A leucine on one strand of a fimbrial protein from Enterobacter quasiroggenkampii marks this site, where the CDR1 and CDR2 loops of a nanobody meet on the target.

Target sequence, possibly a single domain: MASSCEVDTGSEDQKVKIGTFSGKDFPSVGSTSSFKAMNINLSKCYGKLTTVQVKFSGMVDADNPALLAITDTGVDGTLASGVGVELLDNSGKSIAFNSGIPQTLELDEGNNTLSFLLRYKSTRFPVMPGEASAVMYFDLTYQ

Starting nanobody: DVQLQASGGGSVQAGGSLRLSCVASQNISDFYVMGWYRQVPGSQRERVALIVLDTINYAGSVEGRFTISRDNAKNSIYLQMNNLKPEDSAVYYCRAVNDRVYWGQGTQVTVSS

Folding the sequences together gives this model.
């Protein structure tokens, strides 16, 4: 019997925007912004599921492939440059994109929230402010 | 290093309430993940409740009965446990994360039927 959950947040892709920033927030390459939570909400997790594996993918930054690239998501205006988006687990460890290595999280019956952290991280100096959105994809494998 | 001191455990009859406290030795404003886990002997620690920045999540078995909170001024996080069940009996551990992961020493909760 195949067991799965419903994904309350919709599709497996998400536009990611953490917030606004200025170039002053990034005084050198590798500077980071404040964190923002990124949650995947699951419901109707039945069938005695105990874990879910999550893999993340997307277009990565040309200068730092550990980071998700800022991309044009259809919003007018100048794109930010010199930053990418870092994804982290609940232990503060960076999560790689496109690696095939899953994050394994516990599931309960019913509703679950899978919580991650996002931040901007500079890849160039100076950082130029602007539209700072990225597109992330995730795939779920239930167990 | 940061020390986490958990307290507030004890024995209570089913349907009762307990409030757990976890006091940090340093300012907790630097911690972006904080929470409670529990462990029954012979089992792995399981998540009870987490605060990830401003997002709170609960294990399904405790949702609606337990409430996690934090008080930055007191360098503390709390777990209010209501309508306790024998299945809630465990050692409860607090956890906090900044650039490192820190664990408290656990506090025993025993719920009798």
């Amino acid at each position: 019997m195949a067991s799965s959950c419903e994904v309350d947040t919709g599709s497996e892709d998400q536009k990611v925007k953490i917030g606004t920033f200025s170039g002053k927030d990034f005084p050198s390459v590798g500077s980071t912004s404040s964190f923002k939570a990124m949650n995947i909400n699951l419901s109707k997790c039945y069938g005695k599921l105990t874990t879910v594996q999550v893999k993340f993918s997307g277009m990565v930054d040309a200068d730092n492939p550990a980071l998700l690239a800022i991309t044009d998501t259809g919003v007018d205006g100048t794109l930010a440059s010199g930053v990418g988006v870092e994804l982290l687990d609940n232990s503060g460890k960076s999560i790689a994109f496109n690696s095939g290595i899953p994050q394994t999280l516990e599931l309960d019956e019913g509703n679950n929230t899978l919580s991650f952290l996002l931040r901007y991280k500079s890849t160039r100096f100076p950082v130029m402010p602007g539209e700072a959105s990225a597109v992330m994809y995730f795939d779920l494998t239930y167990q | 290093d940061v020390q986490l001191q958990a307290s507030g455990g004890g024995s209570v009859q089913a349907g009762g309430s307990l409030r757990l406290s976890c006091v940090a030795s340093q300012n907790i404003s630097d911690f972006y993940v904080m929470g409670w886990y529990r462990q029954v002997p012979g089992s792995q620690r399981e998540r009870v409740a987490l605060i990830v920045l401003d997002t709170i999540n609960y294990a399904g078995s405790v949702e609606g009965r337990f409430t996690i909170s934090r008080d930055n001024a007191k360098n503390s996080i709390y777990l209010q446990m209501n309508n306790l069940k024998p299945e809630d009996s465990a050692v409860y551990y607090c956890r906090a994360v900044n650039d490192r992961v820190y664990w408290g020493q656990g506090t025993q909760v025993t719920v009798s039927s």

Every structure and outcome here is computed, and none has been confirmed by experiment. Numbering is sequential along each chain and follows no antibody scheme.

That leucine, L117, lies near the target's F35 and is touched by binder residues Y32, V52 and L53. Nearby, CDR2 reaches the target's strand residues N39 and S115, while CDR3 meets its loop residue S91. Each mutant is compared with the reference, the best design so far, beginning with the starting nanobody.

## Mutant 1: T55P+N57S

With T55P+N57S, the binder likely ranks below the reference. In CDR2, T55 hydrogen bonds to the target's N39, which proline only grazes. The shorter S57 still rests on the target's T113 but loses the bond to S115. Binder Y32 also slips off the target's G92 and L117. Any of these losses could contribute.

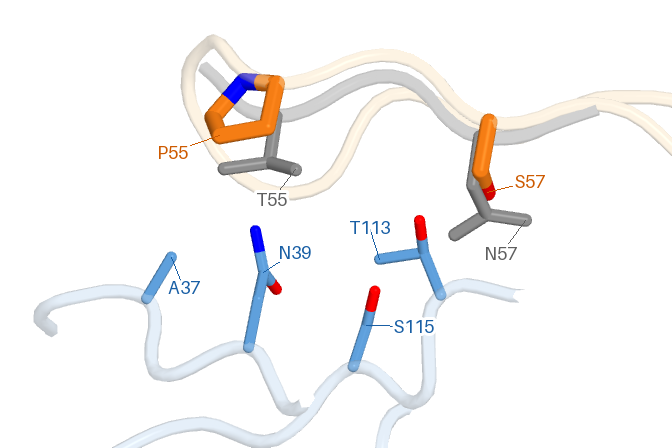
T55P+N57S near target A37, N39, T113 and S115, with old side chains gray, new ones orange and target residues blue. Only one of the repeated predictions is pictured each time, with dashes for its possible hydrogen bonds; the text goes by what most predictions agree on, which may be fewer bonds.

## Mutant 2: Y32L+R95E

In the Y32L+R95E mutant, predicted recognition of the target is far poorer. In the reference, the CDR1 ring of Y32 covers the target's F35, G92 and L117, and R95 in CDR3 hydrogen bonds to its S91. The mutant removes the ring and reverses the charge, and no reliable pose remains to separate the effects.

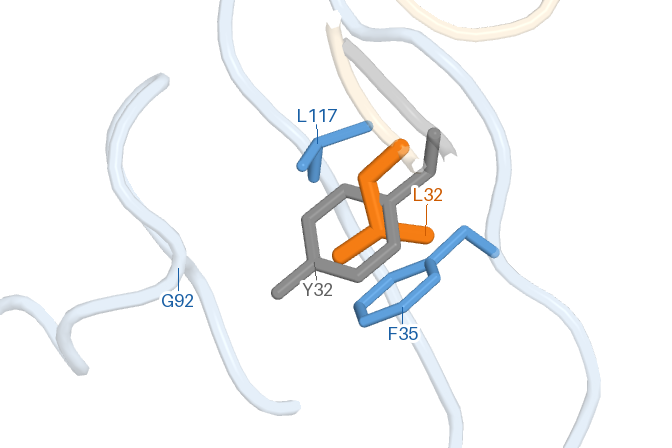
Y32L laid onto the reference pose, beside target F35, G92 and L117.

## Mutant 3: D30R+V52I

Introduced into this binder, D30R+V52I has little effect on predicted binding. Position 30 in CDR1 makes no lasting contact as either residue. I52 keeps valine's contact with the target's S115 but loses L117. Binder R47 gains a salt bridge to the target's E106, and N57 a hydrogen bond to its T113 backbone, without net benefit. The reference stays.

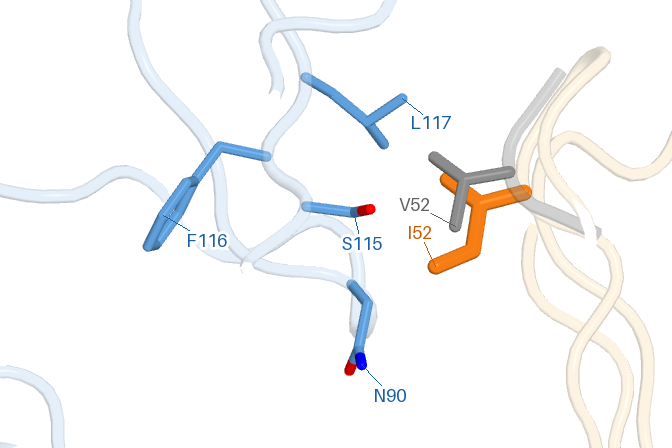
V52I beside target N90, S115, F116 and L117.

## Mutant 4: Y32F+L53F

With Y32F+L53F present, the binder's hold is expected to loosen sharply. Y32F removes only a hydroxyl, while L53F puts a ring where leucine fits against the target's F35, K36, A37 and L117. Crowding at 53 is plausible, but the complex is too uncertain to show it.

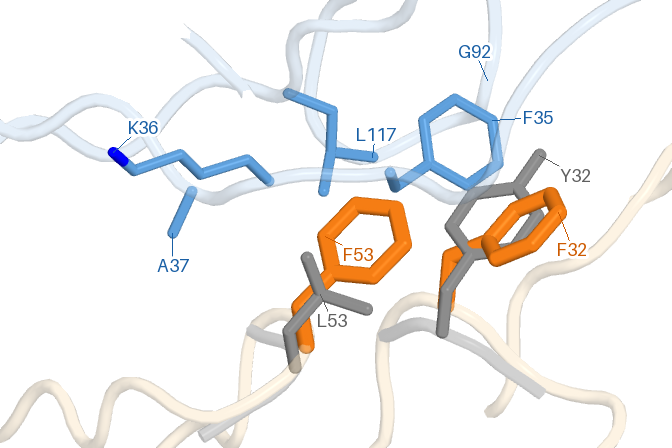
Y32F+L53F laid onto the reference pose, near target F35, K36, A37, G92 and L117.

## Mutant 5: V52L

V52L leaves the modelled hold tighter than the reference's. Valine touches the target's S115 and L117, and leucine extends to A37 and F116 as well, probably filling the space over these strands better. Binder N57 gains a hydrogen bond to the target's T113 backbone, although Y32 loses G92 and L117. This mutant becomes the reference.

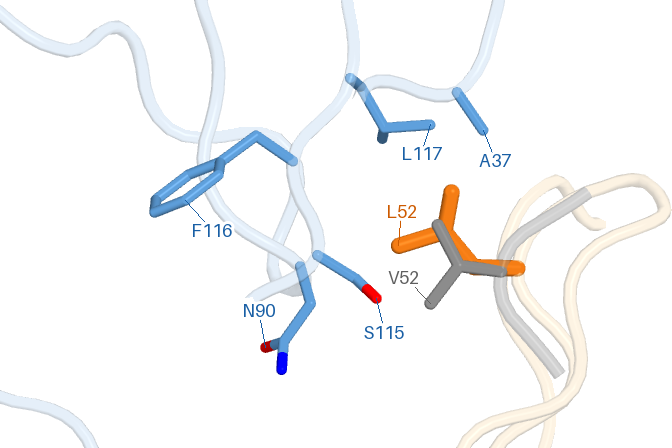
V52L beside target A37, N90, S115, F116 and L117.

## Mutant 6: L52I

With L52I, the binder likely ranks alongside the reference. Isoleucine, branching closer to the backbone, keeps the target's S115 and L117 but gives up A37 and F116. Those extra contacts therefore cannot fully explain leucine's advantage over valine. L52 stays.

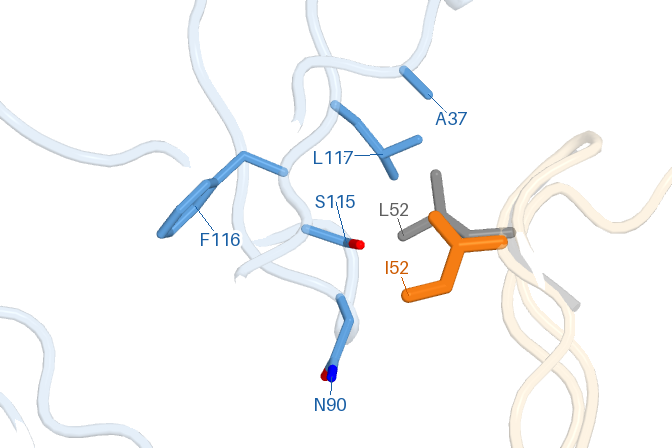
L52I beside target A37, N90, S115, F116 and L117.

## Mutant 7: T55D+R95M

In the T55D+R95M mutant, computed recognition is much poorer, and the binder has no dependable placement. In the reference, R95 hydrogen bonds to both the target's S91 and its N90 backbone, which methionine's side chain cannot do. Aspartate also brings a charge where T55 bonds to the target's N39, so either mutation may be responsible.

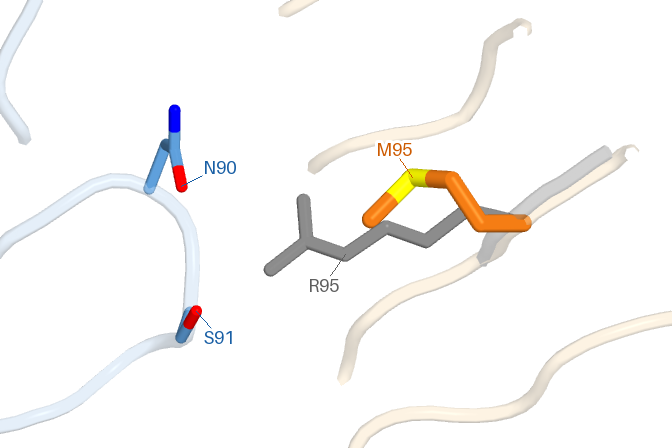
R95M laid onto the reference pose, beside target N90 and S91.

## Mutant 8: Y32R+R95W

Y32R+R95W greatly impairs predicted binding, and the nanobody docks differently. Position 32 leaves the target's F35, and its arginine instead hydrogen bonds to target S57, lies against Y137 and forms a salt bridge with D139. W95 rests on the target's N98, with arginine's bonds to N90 and S91 gone. The new contacts evidently do not make up for the old.

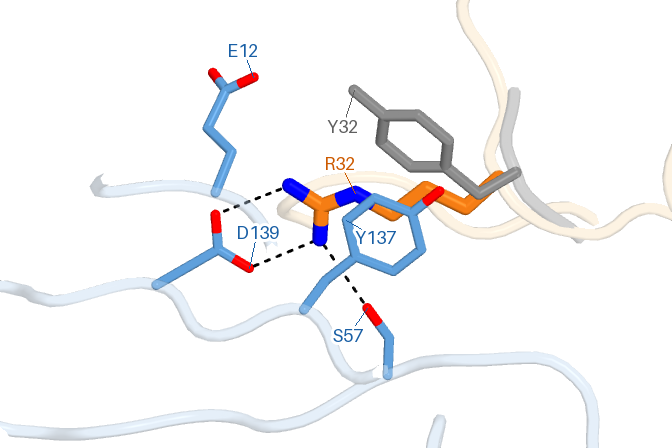
Y32R with the old binder laid onto the new pose, near target E12, S57, Y137 and D139.

## Mutant 9: V33L+L52I

With V33L+L52I in place, the predicted hold loosens considerably. Position 33 in CDR1 touches the target's N90 as either residue, but I52 only brushes N90, S115 and L117, losing leucine's close fit on the strands. Since L52I alone is tolerated, V33L is implicated, at least in this pairing. Its extra bulk may keep CDR2 from seating.

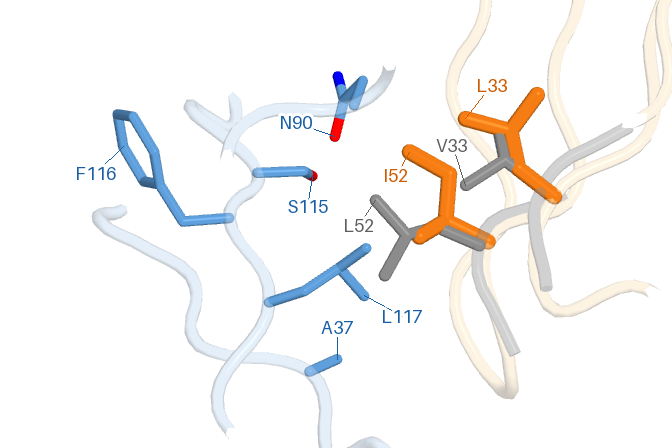
V33L+L52I near target A37, N90, S115, F116 and L117.

## Mutant 10: Y32F+L50E

Y32F+L50E leaves the computed hold tighter than the reference's. In CDR2, L50 hardly reaches the target's N90, whereas glutamate hydrogen bonds to it, a natural match for an amide. F32 covers the target's G92 and L117 as well as F35, the only one tyrosine still touches in the reference. Binder R47 loses its salt bridge to the target's D108, and N57 its bond to the T113 backbone.

Both mutations carry forward, with the credit undivided. That F32 is accommodated here also points toward L53F as the problem in mutant 4.

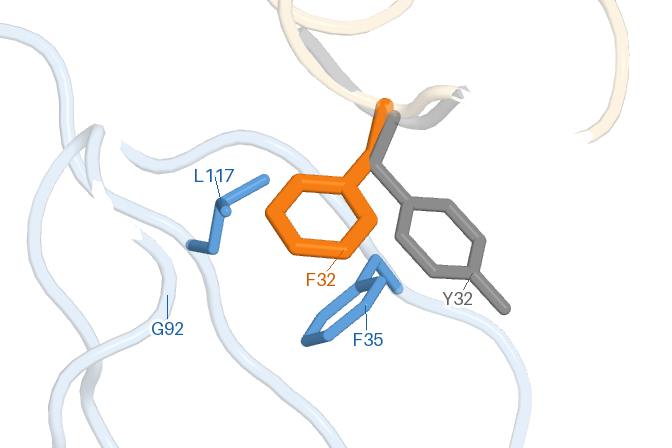
Y32F beside target F35, G92 and L117.

## Mutant 11: V33L+R95Y

With V33L+R95Y, the binder likely ranks far below the reference, and its pose is unresolved. Both mutations disturb contacts with the same target loop, where V33 sits against N90 and R95 bonds to the N90 backbone and S91. Tyrosine probably cannot reproduce arginine's bonds, but V33L is already suspect.

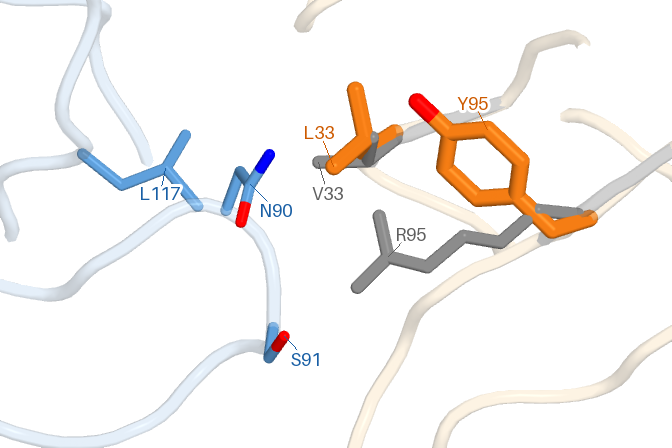
V33L+R95Y laid onto the reference pose, near target N90, S91 and L117.

## Mutant 12: T55E+R95N

In the T55E+R95N mutant, modelled recognition is far poorer, with no convincing complex. Asparagine can donate hydrogen bonds but may be too short to reach the target's N90 and S91 as R95 does. Glutamate meanwhile replaces the compact, neutral threonine that bonds to the target's N39, and could add to the damage.

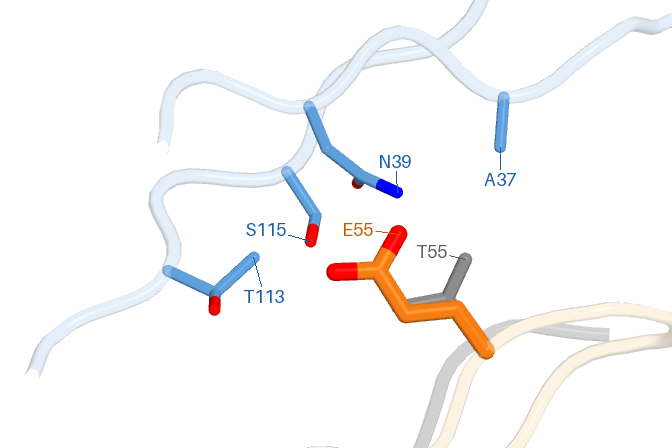
T55E laid onto the reference pose, near target A37, N39, T113 and S115.

## Mutant 13: M34V+R100G

Introduced into this binder, M34V+R100G improves predicted binding. Neither position 34 in CDR1 nor 100 in CDR3 touches the target consistently, before or after, so the contacts do not explain the gain. An indirect effect on loop shape is possible. Both mutations join the reference.

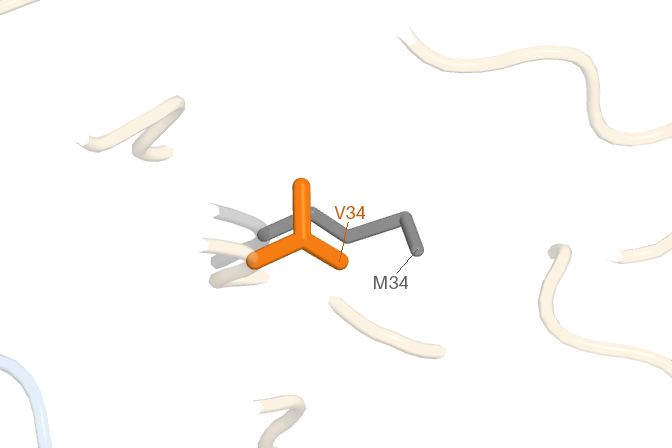
M34V, with no target residue close enough to be drawn.

## Mutant 14: F32Y+R95T

With F32Y+R95T present, the hold is expected to weaken greatly, and no trustworthy pose emerges. F32Y returns a hydroxyl to the ring lying on the target's F35, G92 and L117. Earlier references accommodate that tyrosine, so the likelier cause is R95T, whose short side chain probably cannot reach the target's N90 and S91.

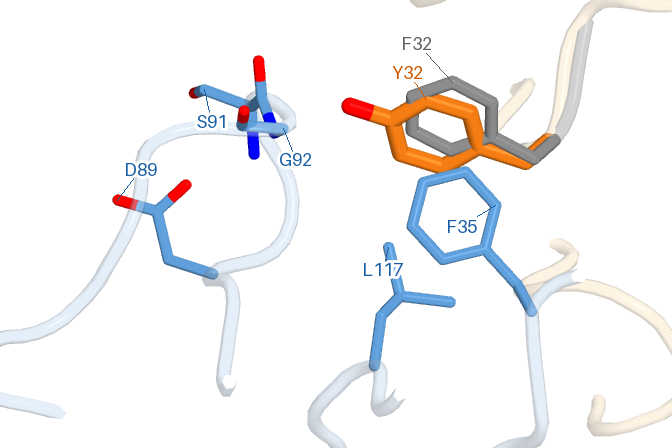
F32Y laid onto the reference pose, near target F35, D89, S91, G92 and L117.

## Mutant 15: L52M+L53E

L52M+L53E leaves the predicted hold looser than the reference's. M52 keeps the target's N90, S115 and L117 and trades A37 for F116. E53 keeps only F35, losing leucine's contacts with K36, A37 and L117. A carboxylate on this largely nonpolar patch seems the likelier cost, though neither mutation is tested alone.

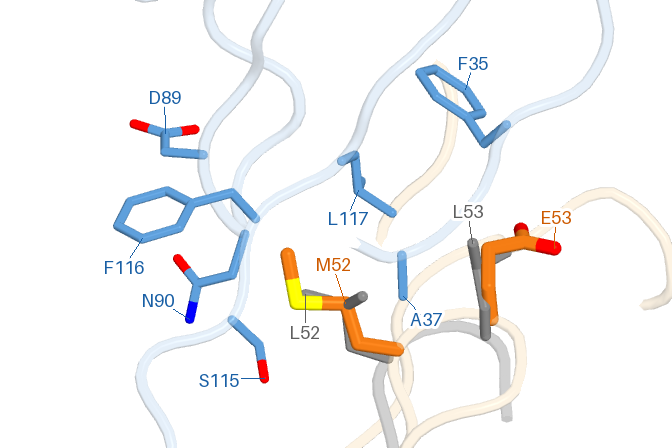
L52M+L53E near target F35, A37, D89, N90, S115, F116 and L117.

## Mutant 16: N57G

With N57G, the binder likely ranks below the reference. Asparagine hydrogen bonds to the target's S115, while glycine makes no persistent contact. This single mutation shows that the side chain matters to the prediction, probably through the bond that serine also loses in mutant 1, though glycine may loosen CDR2 too.

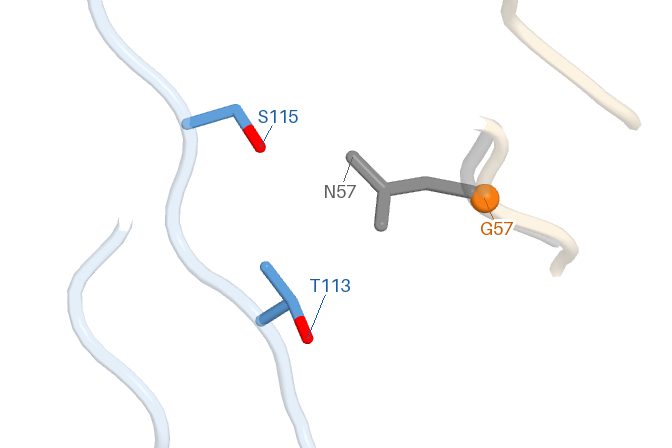
N57G beside target T113 and S115.

## What the target wants

The best design is mutant 13, which carries Y32F+M34V+L50E+V52L+R100G. It is predicted to bind far better than the starting nanobody, with a confidently modelled interface.

Final nanobody: DVQLQASGGGSVQAGGSLRLSCVASQNISDFFVVGWYRQVPGSQRERVAEILLDTINYAGSVEGRFTISRDNAKNSIYLQMNNLKPEDSAVYYCRAVNDGVYWGQGTQVTVSS

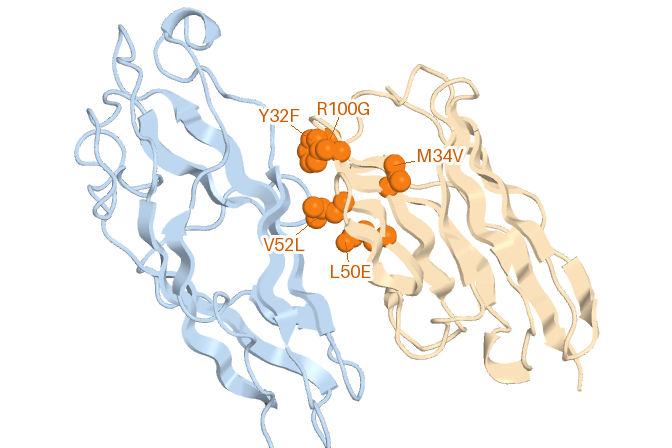
The whole final complex, with the target pale blue, the binder pale orange and side chains that differ from the start as orange spheres.

The predictions favor nonpolar cover over the target's F35 and L117: an aromatic ring at binder position 32, leucine at 53, and leucine or isoleucine at 52. Around this patch they favor hydrogen-bonding side chains, with E50 reaching the target's N90, T55 its N39 and N57 its S115. The target's N90 and S91 loop is also met by binder V33, R95, V97 and V101. Every mutant lacking R95 fares far worse, although each carries a second mutation. V34 and G100 help as a pair for reasons unseen, and the framework salt bridge from R47 to the target's D108 appears dispensable.

The predictions argue against replacing R95 or shortening N57. On the less direct evidence of paired mutations, they also discourage extra bulk at 33, a ring or an acid at 53, proline or an acid at 55, and losing the ring at 32.